The binder covered a mostly helical surface of ATP synthase subunit delta from unclassified Acidobacteriota, where a patch rich in leucine lay among glutamate and arginine side chains. All structures and effects described here were predicted, and none rests on a binding measurement.

The target had the sequence MSSVAANRYATALIDALYPHKAELGLQQLQSFASLLTEEPNGRRLLENPAMGGDRRNRLLKEISAALAFDRRVANFITILANRNRLPILEDIIIEYQRLLDKRLGIVRARVTAAGTLDPTQQRALASTLQELTGQQVRMEVTIDPSLIGGVVAQVGSTVYDGSVRQKLQAFKSRLVGE

The starting design, a minibinder of 64 residues, was MTLFRRLMEKEFRTHLELQIEEARKKAKNPEEFKYAKLSEYRKYVDFSKNNGLDYSSGKDALKQ

Folding the sequences together gives this model.
């Protein structure tokens, strides 16, 4: 769950970058978070008050230049650090993606499949989910070979189950009805 | 060595250089500058060491 602070920071950034650079902003925040994860001592250093503002700001400027961050993303990261908000960076990214999806009219579907879906199957499933939700759907597919039957899709709180059990019930229903 | 670690080490060296130049401008005589410079190198070494960074160049300077 994102905090109120994370929502406020994410809102401020997406308002500055949407529509033209909002997706770039997400990618650049994710790059920064990855850099902090790869070097935990560096993250602690940026969060350490003993470093002092001048050193921290110069280091963040160097990071932003090395990763070619958009000026507004670079400024945003510096503001977060100066306000001691780097600990919530990951929550900000989660909230930013949620806000971006909302503005783009995108809902995300978590799809678990027993095997790889070919492009035709993926298009058919996405089309079905878009009809059911009335919104553009982007699927995040995970393969679980232990899944009995075809596919399970979750969109928000709603679960759509196309597993073997549903096929068996449909098959049984056809036999009985005839 | 990660990009982030290289940038951290670069920044610490930059900060050290800036502090030594300030010490040069403030020093009234060569001896005062010498002590101020050693103090800045000690700070650089201690802070770099406490943060897991390379401090070998500062350690060499302290031995002089």
């Amino acid at each position: 769950m994102s905090s109120v602070a994370a929502n406020r920071y994410a809102t401020a950034l997406i308002d500055a970058l949407y529509p033209h650079k909002a997706e770039l902003g997400l990618q650049q925040l994710q790059s920064f978070a990855s850099l902090l994860t790869e070097e935990p001592n560096g993250r602690r250093l940026l969060e350490n008050p003993a470093m002092g503002g001048d050193r921290r700001n110069r280091l963040l400027k160097e990071i932003s230049a090395a990763l070619a961050f958009d000026r507004r993303v670079a400024n945003f990261i510096t503001i977060l650090a100066n306000r001691n908000r780097l600990p919530i960076l990951e929550d900000i990214i989660i909230e930013y993606q949620r806000l971006l999806d909302k503005r783009l009219g995108i809902v995300r579907a978590r799809v678990t499949a027993a095997g790889t879906l070919d492009p035709t199957q993926q298009r058919a499933l996405a089309s079905t989910l878009q009809e059911l939700t009335g919104q553009q759907v982007r699927m995040e597919v995970t393969i679980d070979p232990s899944l009995i039957g075809g596919v399970v899709a979750q969109v928000g709180s709603t679960v759509y189950d196309g597993s073997v059990r549903q096929k068996l019930q449909a098959f049984k229903s056809r036999l009985v009805g005839e | 060595m990660t990009l982030f670690r290289r940038l951290m080490e670069k920044e610490f060296r930059t900060h050290l250089e800036l502090q030594i130049e300030e010490a040069r401008k403030k020093a009234k005589n060569p001896e005062e500058f010498k002590y101020a410079k050693l103090s800045e190198y000690r700070k650089y070494v201690d802070f770099s060491k406490n943060n897991g960074l390379d401090y070998s160049s500062g350690k060499d300077a302290l031995k002089q």

The binder's first helix laid F4, L7, M8 and F12 along the nonpolar patch, while its R5, K10 and E11 formed salt bridges with target E39, E62 and R58, respectively. The second helix reached the target through F47. Each mutant was built on and compared with the baseline, the best design up to that point, and every edit refers to a binder position.

F47S replaced the phenylalanine that lay against target L45, A50, M51 and R55. The mutant came out far behind the starting design in the prediction. It could not be placed reliably on the target, so the contacts of the serine were unknown. A small polar side chain probably could not cover the nonpolar surface that the ring had spanned.

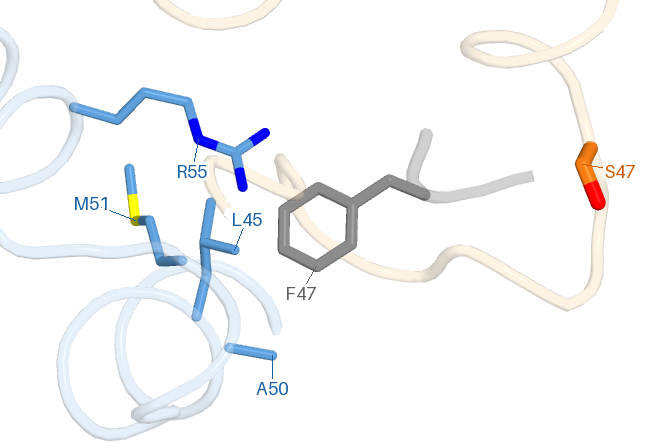
F47S is laid onto the earlier design's pose, with the old side chain in gray, the new one in orange and target L45, A50, M51 and R55 in blue. In every panel, a dashed line is a polar contact in that particular model; a bond that most other predictions lack is treated as absent in the text.

L7F/F12M altered the first helix, where L7 touched target E62 and I63 and F12 touched target L45. The prediction put this pair far behind, with no dependable binding geometry. A ring may have crowded position 7, or methionine may have covered L45 less well, but neither edit was examined alone.

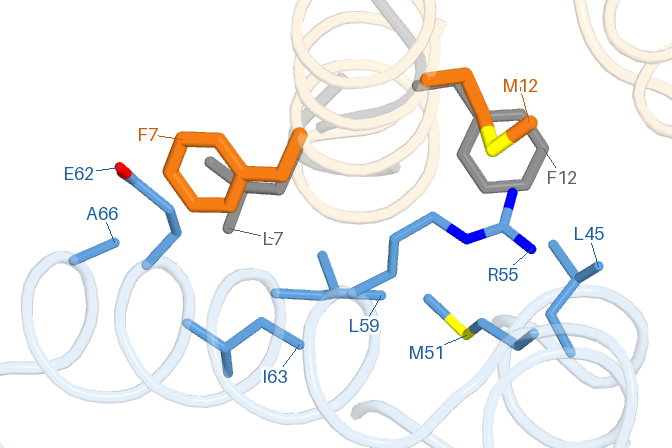
L7F/F12M is shown with target L45, M51, R55, L59, E62, I63 and A66.

F4I exchanged a ring that sat among target L35, L36, E39, G42, L46 and I63 for a smaller aliphatic group. This mutant also came out far behind, and its placement was uncertain. Isoleucine branches at the β-carbon, next to the backbone, and that shape may have suited neither the helix nor the pocket.

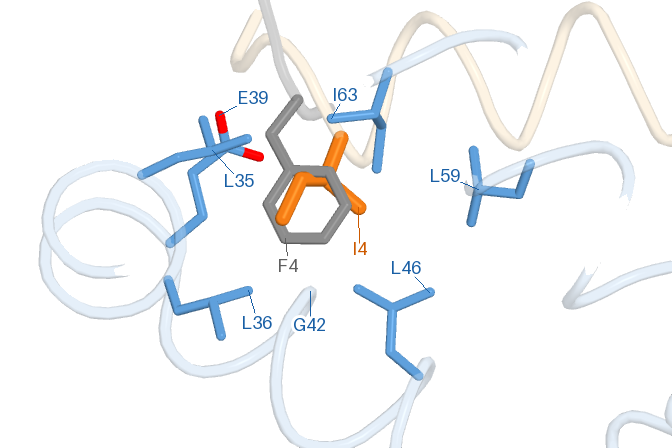
F4I is shown among target L35, L36, E39, G42, L46, L59 and I63.

F4L put leucine in place of the same ring, in the pocket around target L35, L36 and I63. It came out ahead in the prediction and became the baseline. L4 kept the contacts of phenylalanine except for target L46, and binder L3 gained a contact with target L35. Since leucine and isoleucine are alike in size and hydrophobicity, shape was the likely distinction: leucine branches farther from the backbone and is more readily accommodated in a helix.

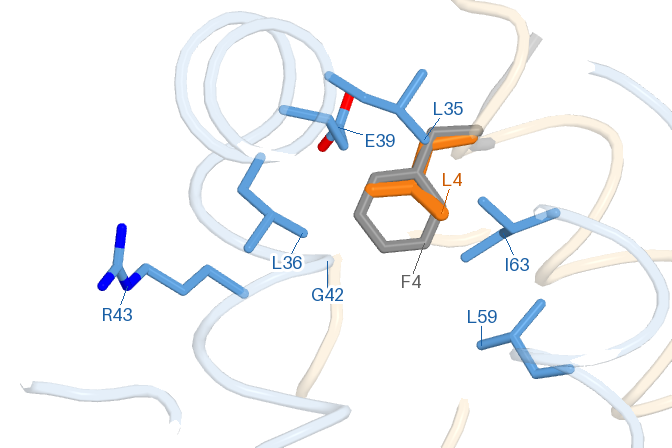
F4L is shown among target L35, L36, E39, G42, R43, L59 and I63.

On this baseline, F47D introduced a carboxylate where the ring had met target L45, A50, M51 and R55. The mutant fell far behind in the prediction, which gave no trustworthy arrangement of the complex. Although aspartate could in principle pair with R55, a short charged group was probably a poor partner for the neighboring leucine and methionine.

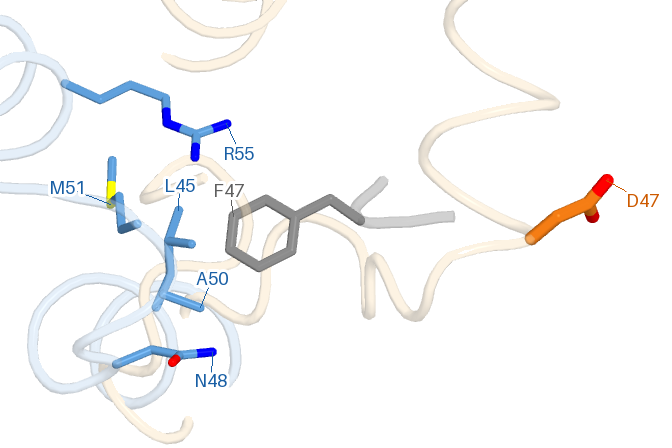
F47D is laid onto the earlier design's pose beside target L45, N48, A50, M51 and R55.

M8W/N51L changed both helices. M8 had rested against target G42, L45 and L59, while N51 made a backbone hydrogen bond with target N41 and a hydrogen bond with target R44. Together the edits came out far behind, leaving the binding mode unresolved. Tryptophan may have been too bulky for the close approach at G42, and leucine has no side-chain hydrogen bonding, but these effects could not be separated.

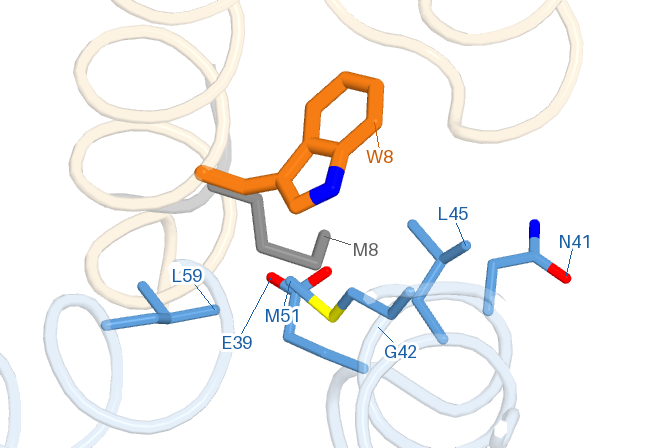
M8W is shown with target E39, N41, G42, L45, M51 and L59.

M8K changed only the methionine facing target G42, L45 and L59. The predicted result was far behind the baseline, and no reliable contacts could be assigned. Lysine is flexible and unbranched like methionine, but burying its charge between leucines would probably be costly.

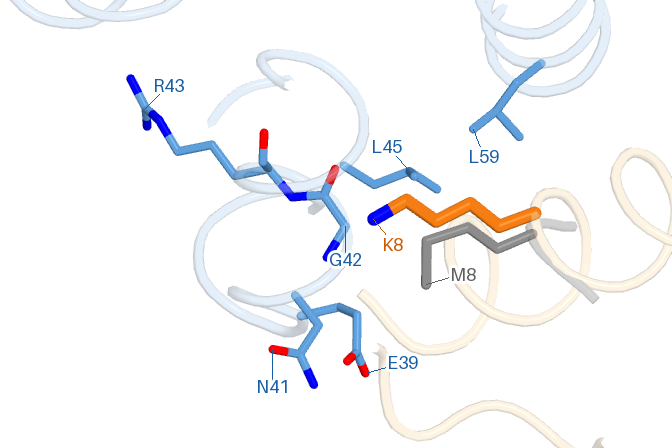
M8K is laid onto the earlier design's pose near target E39, N41, G42, R43, L45 and L59.

T14V/F47Y combined an edit to a threonine that only grazed target R58 with a hydroxyl added to the ring facing target L45, A50, M51 and R55. The pair came out ahead in the prediction, and both edits passed into the baseline. V14 still only grazed R58, whereas Y47 lay against L45 and R55 without the contacts to A50 and M51. Tyrosine may have suited this partly polar site, although the pair alone could not show which edit was responsible.

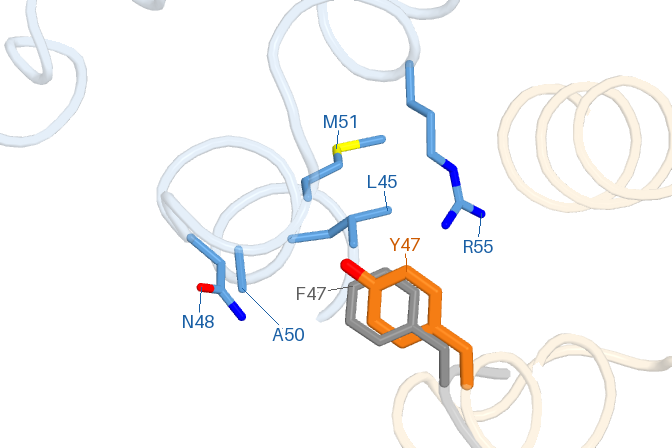
F47Y is shown with target L45, N48, A50, M51 and R55.

Y47F removed the hydroxyl from the ring touching target L45 and R55, leaving V14 in place. The reversion came out behind, so tyrosine was retained. Phenylalanine regained target A50 and M51, and the wider contact therefore did not explain the result. A ring with a polar tip may be better suited to the neighborhood of R55, though no hydrogen bond was identified for the tyrosine.

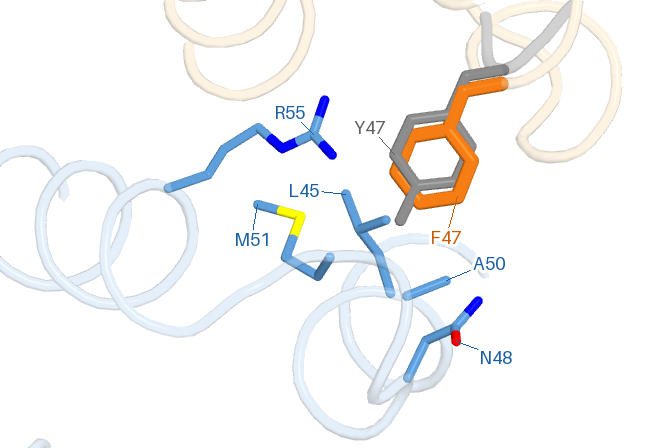
Y47F is shown with target L45, N48, A50, M51 and R55.

R5Q/L18I replaced the arginine that formed a salt bridge with target E39, along with a leucine in marginal contact with target R58. The prediction placed the mutant about level with the baseline, and it was not carried forward. Q5 still touched E39 without the charge pairing, and I18 remained marginal. Binder T2 lost its hydrogen bond to E39 and L4 lost target L36, while V14 settled against R58. The salt bridge thus appeared dispensable, unless other changes offset its loss.

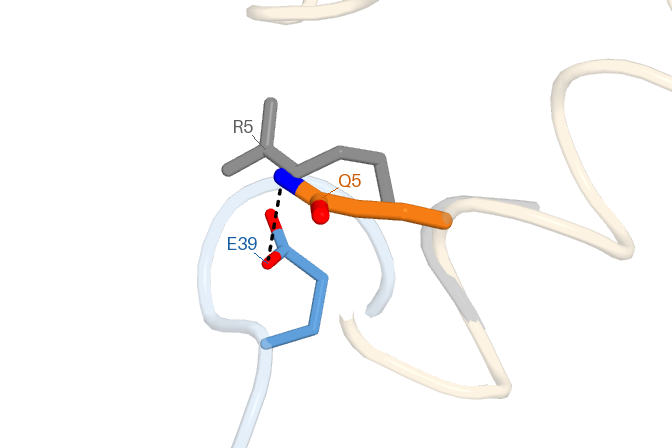
R5Q is shown beside target E39.

M8R brought arginine to the site where methionine met target G42, L45 and L59. This mutant came out far behind and had no well-defined position on the target. As with lysine, the likely cause was a charge in a nonpolar site, for which nearby target E39 apparently did not compensate.

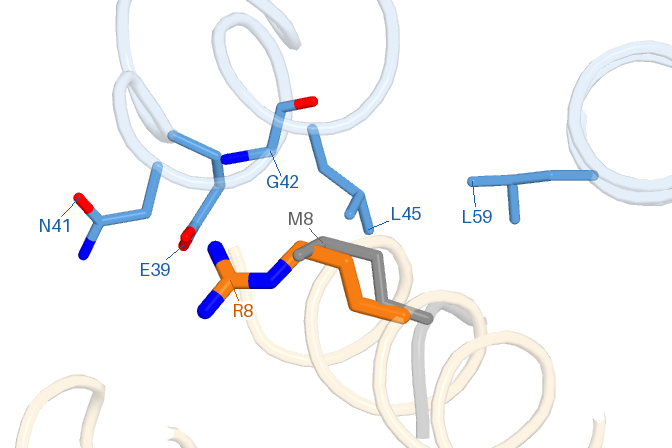
M8R is shown with target E39, N41, G42, L45 and L59.

G52A added a methyl group to a loop glycine that only brushed target N41. In the prediction it finished far behind, without a credible docked arrangement. So slight a contact did not account for the loss. Glycine can adopt backbone angles that are unfavorable for alanine, and the loop after the second helix may have depended on them.

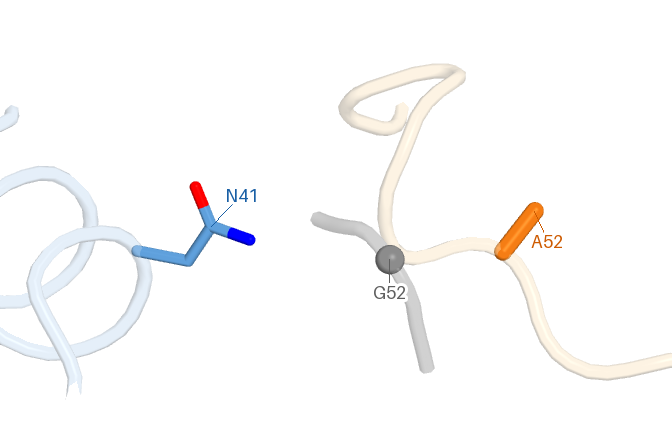
G52A is laid onto the earlier design's pose beside target N41.

V14T restored threonine where valine had made glancing contact with target R58. It came out ahead in the prediction and became the baseline. T14 now rested more fully against R58, and its hydroxyl probably suited this charged edge better than the corresponding methyl of valine. Together with Y47F, this result indicated that tyrosine had supplied the gain of T14V/F47Y.

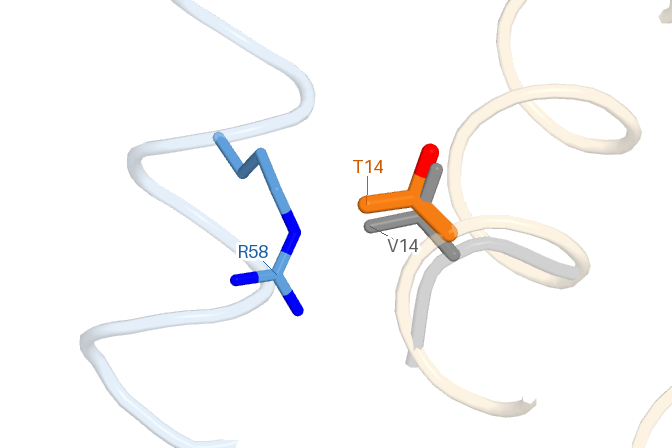
V14T is shown beside target R58.

L3F enlarged a leucine that touched target L35 and A66. The prediction left this mutant far behind. F3 kept those partners and reached target L67, but binder T2 lost its contact with target E38 and L4 lost target L36. The ring may have shifted the start of the helix, although these modest changes did not fully explain so large an effect.

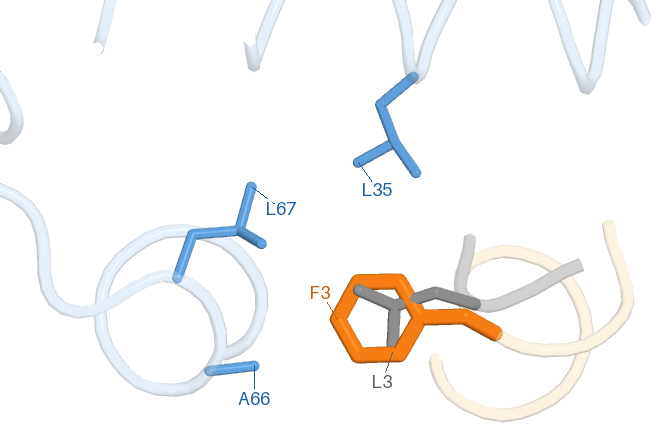
L3F is shown with target L35, A66 and L67.

H15Q substituted a flexible amide for the histidine lying against target R55. It came out behind the baseline in the prediction. Q15 kept the R55 contact and added a hydrogen bond to target R58, so the contacts offered no clear cause. The flat imidazole ring may have fitted against arginine better.

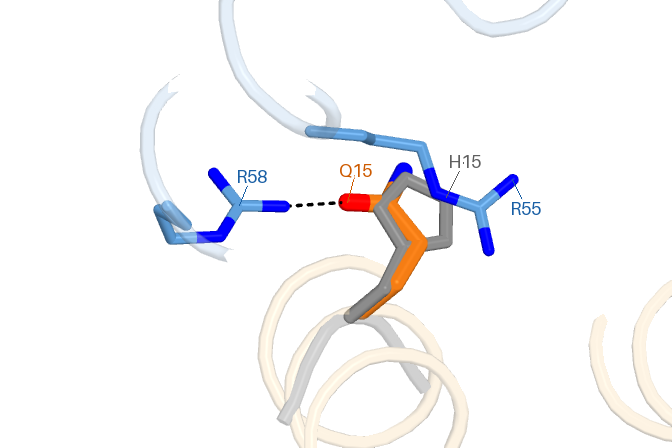
H15Q is shown with target R55 and R58.

The best design overall was the baseline reached with V14T, which differed from the start only by F4L/F47Y. It came out far ahead of the starting design in the prediction, with a confidently modelled interface.

Its sequence was MTLLRRLMEKEFRTHLELQIEEARKKAKNPEEFKYAKLSEYRKYVDYSKNNGLDYSSGKDALKQ

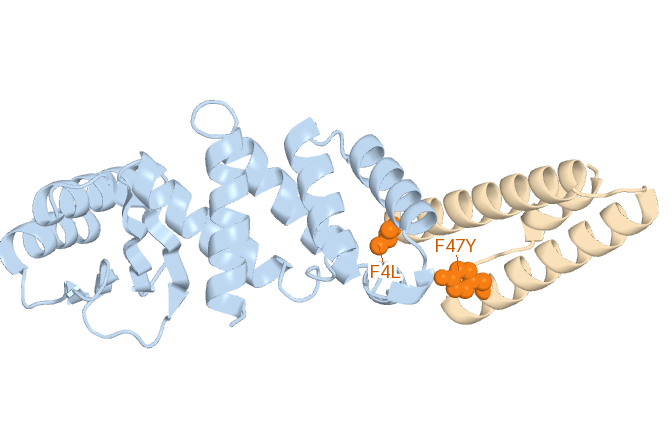
The final complex is shown with the target in pale blue, the binder in pale orange and the side chains changed by F4L/F47Y as orange spheres.

The predictions favored an interface carried by binder positions 4, 8 and 47: leucine in the pocket formed by target L35, L36 and I63, methionine against target G42, L45 and L59, and an aromatic ring, preferably tyrosine, against target L45 and R55. Around these they favored leucine at position 3, threonine at 14, histidine at 15 and glycine at 52, with L7 and F12 retained as a pair. Binder K10 and E11 complemented the charged rim but were never varied, while the charge at position 5 appeared less important. The changes to avoid were β-branching at position 4, positive charge and possibly bulk at 8, small polar or acidic residues at 47, phenylalanine at 3 and even a methyl group at 52.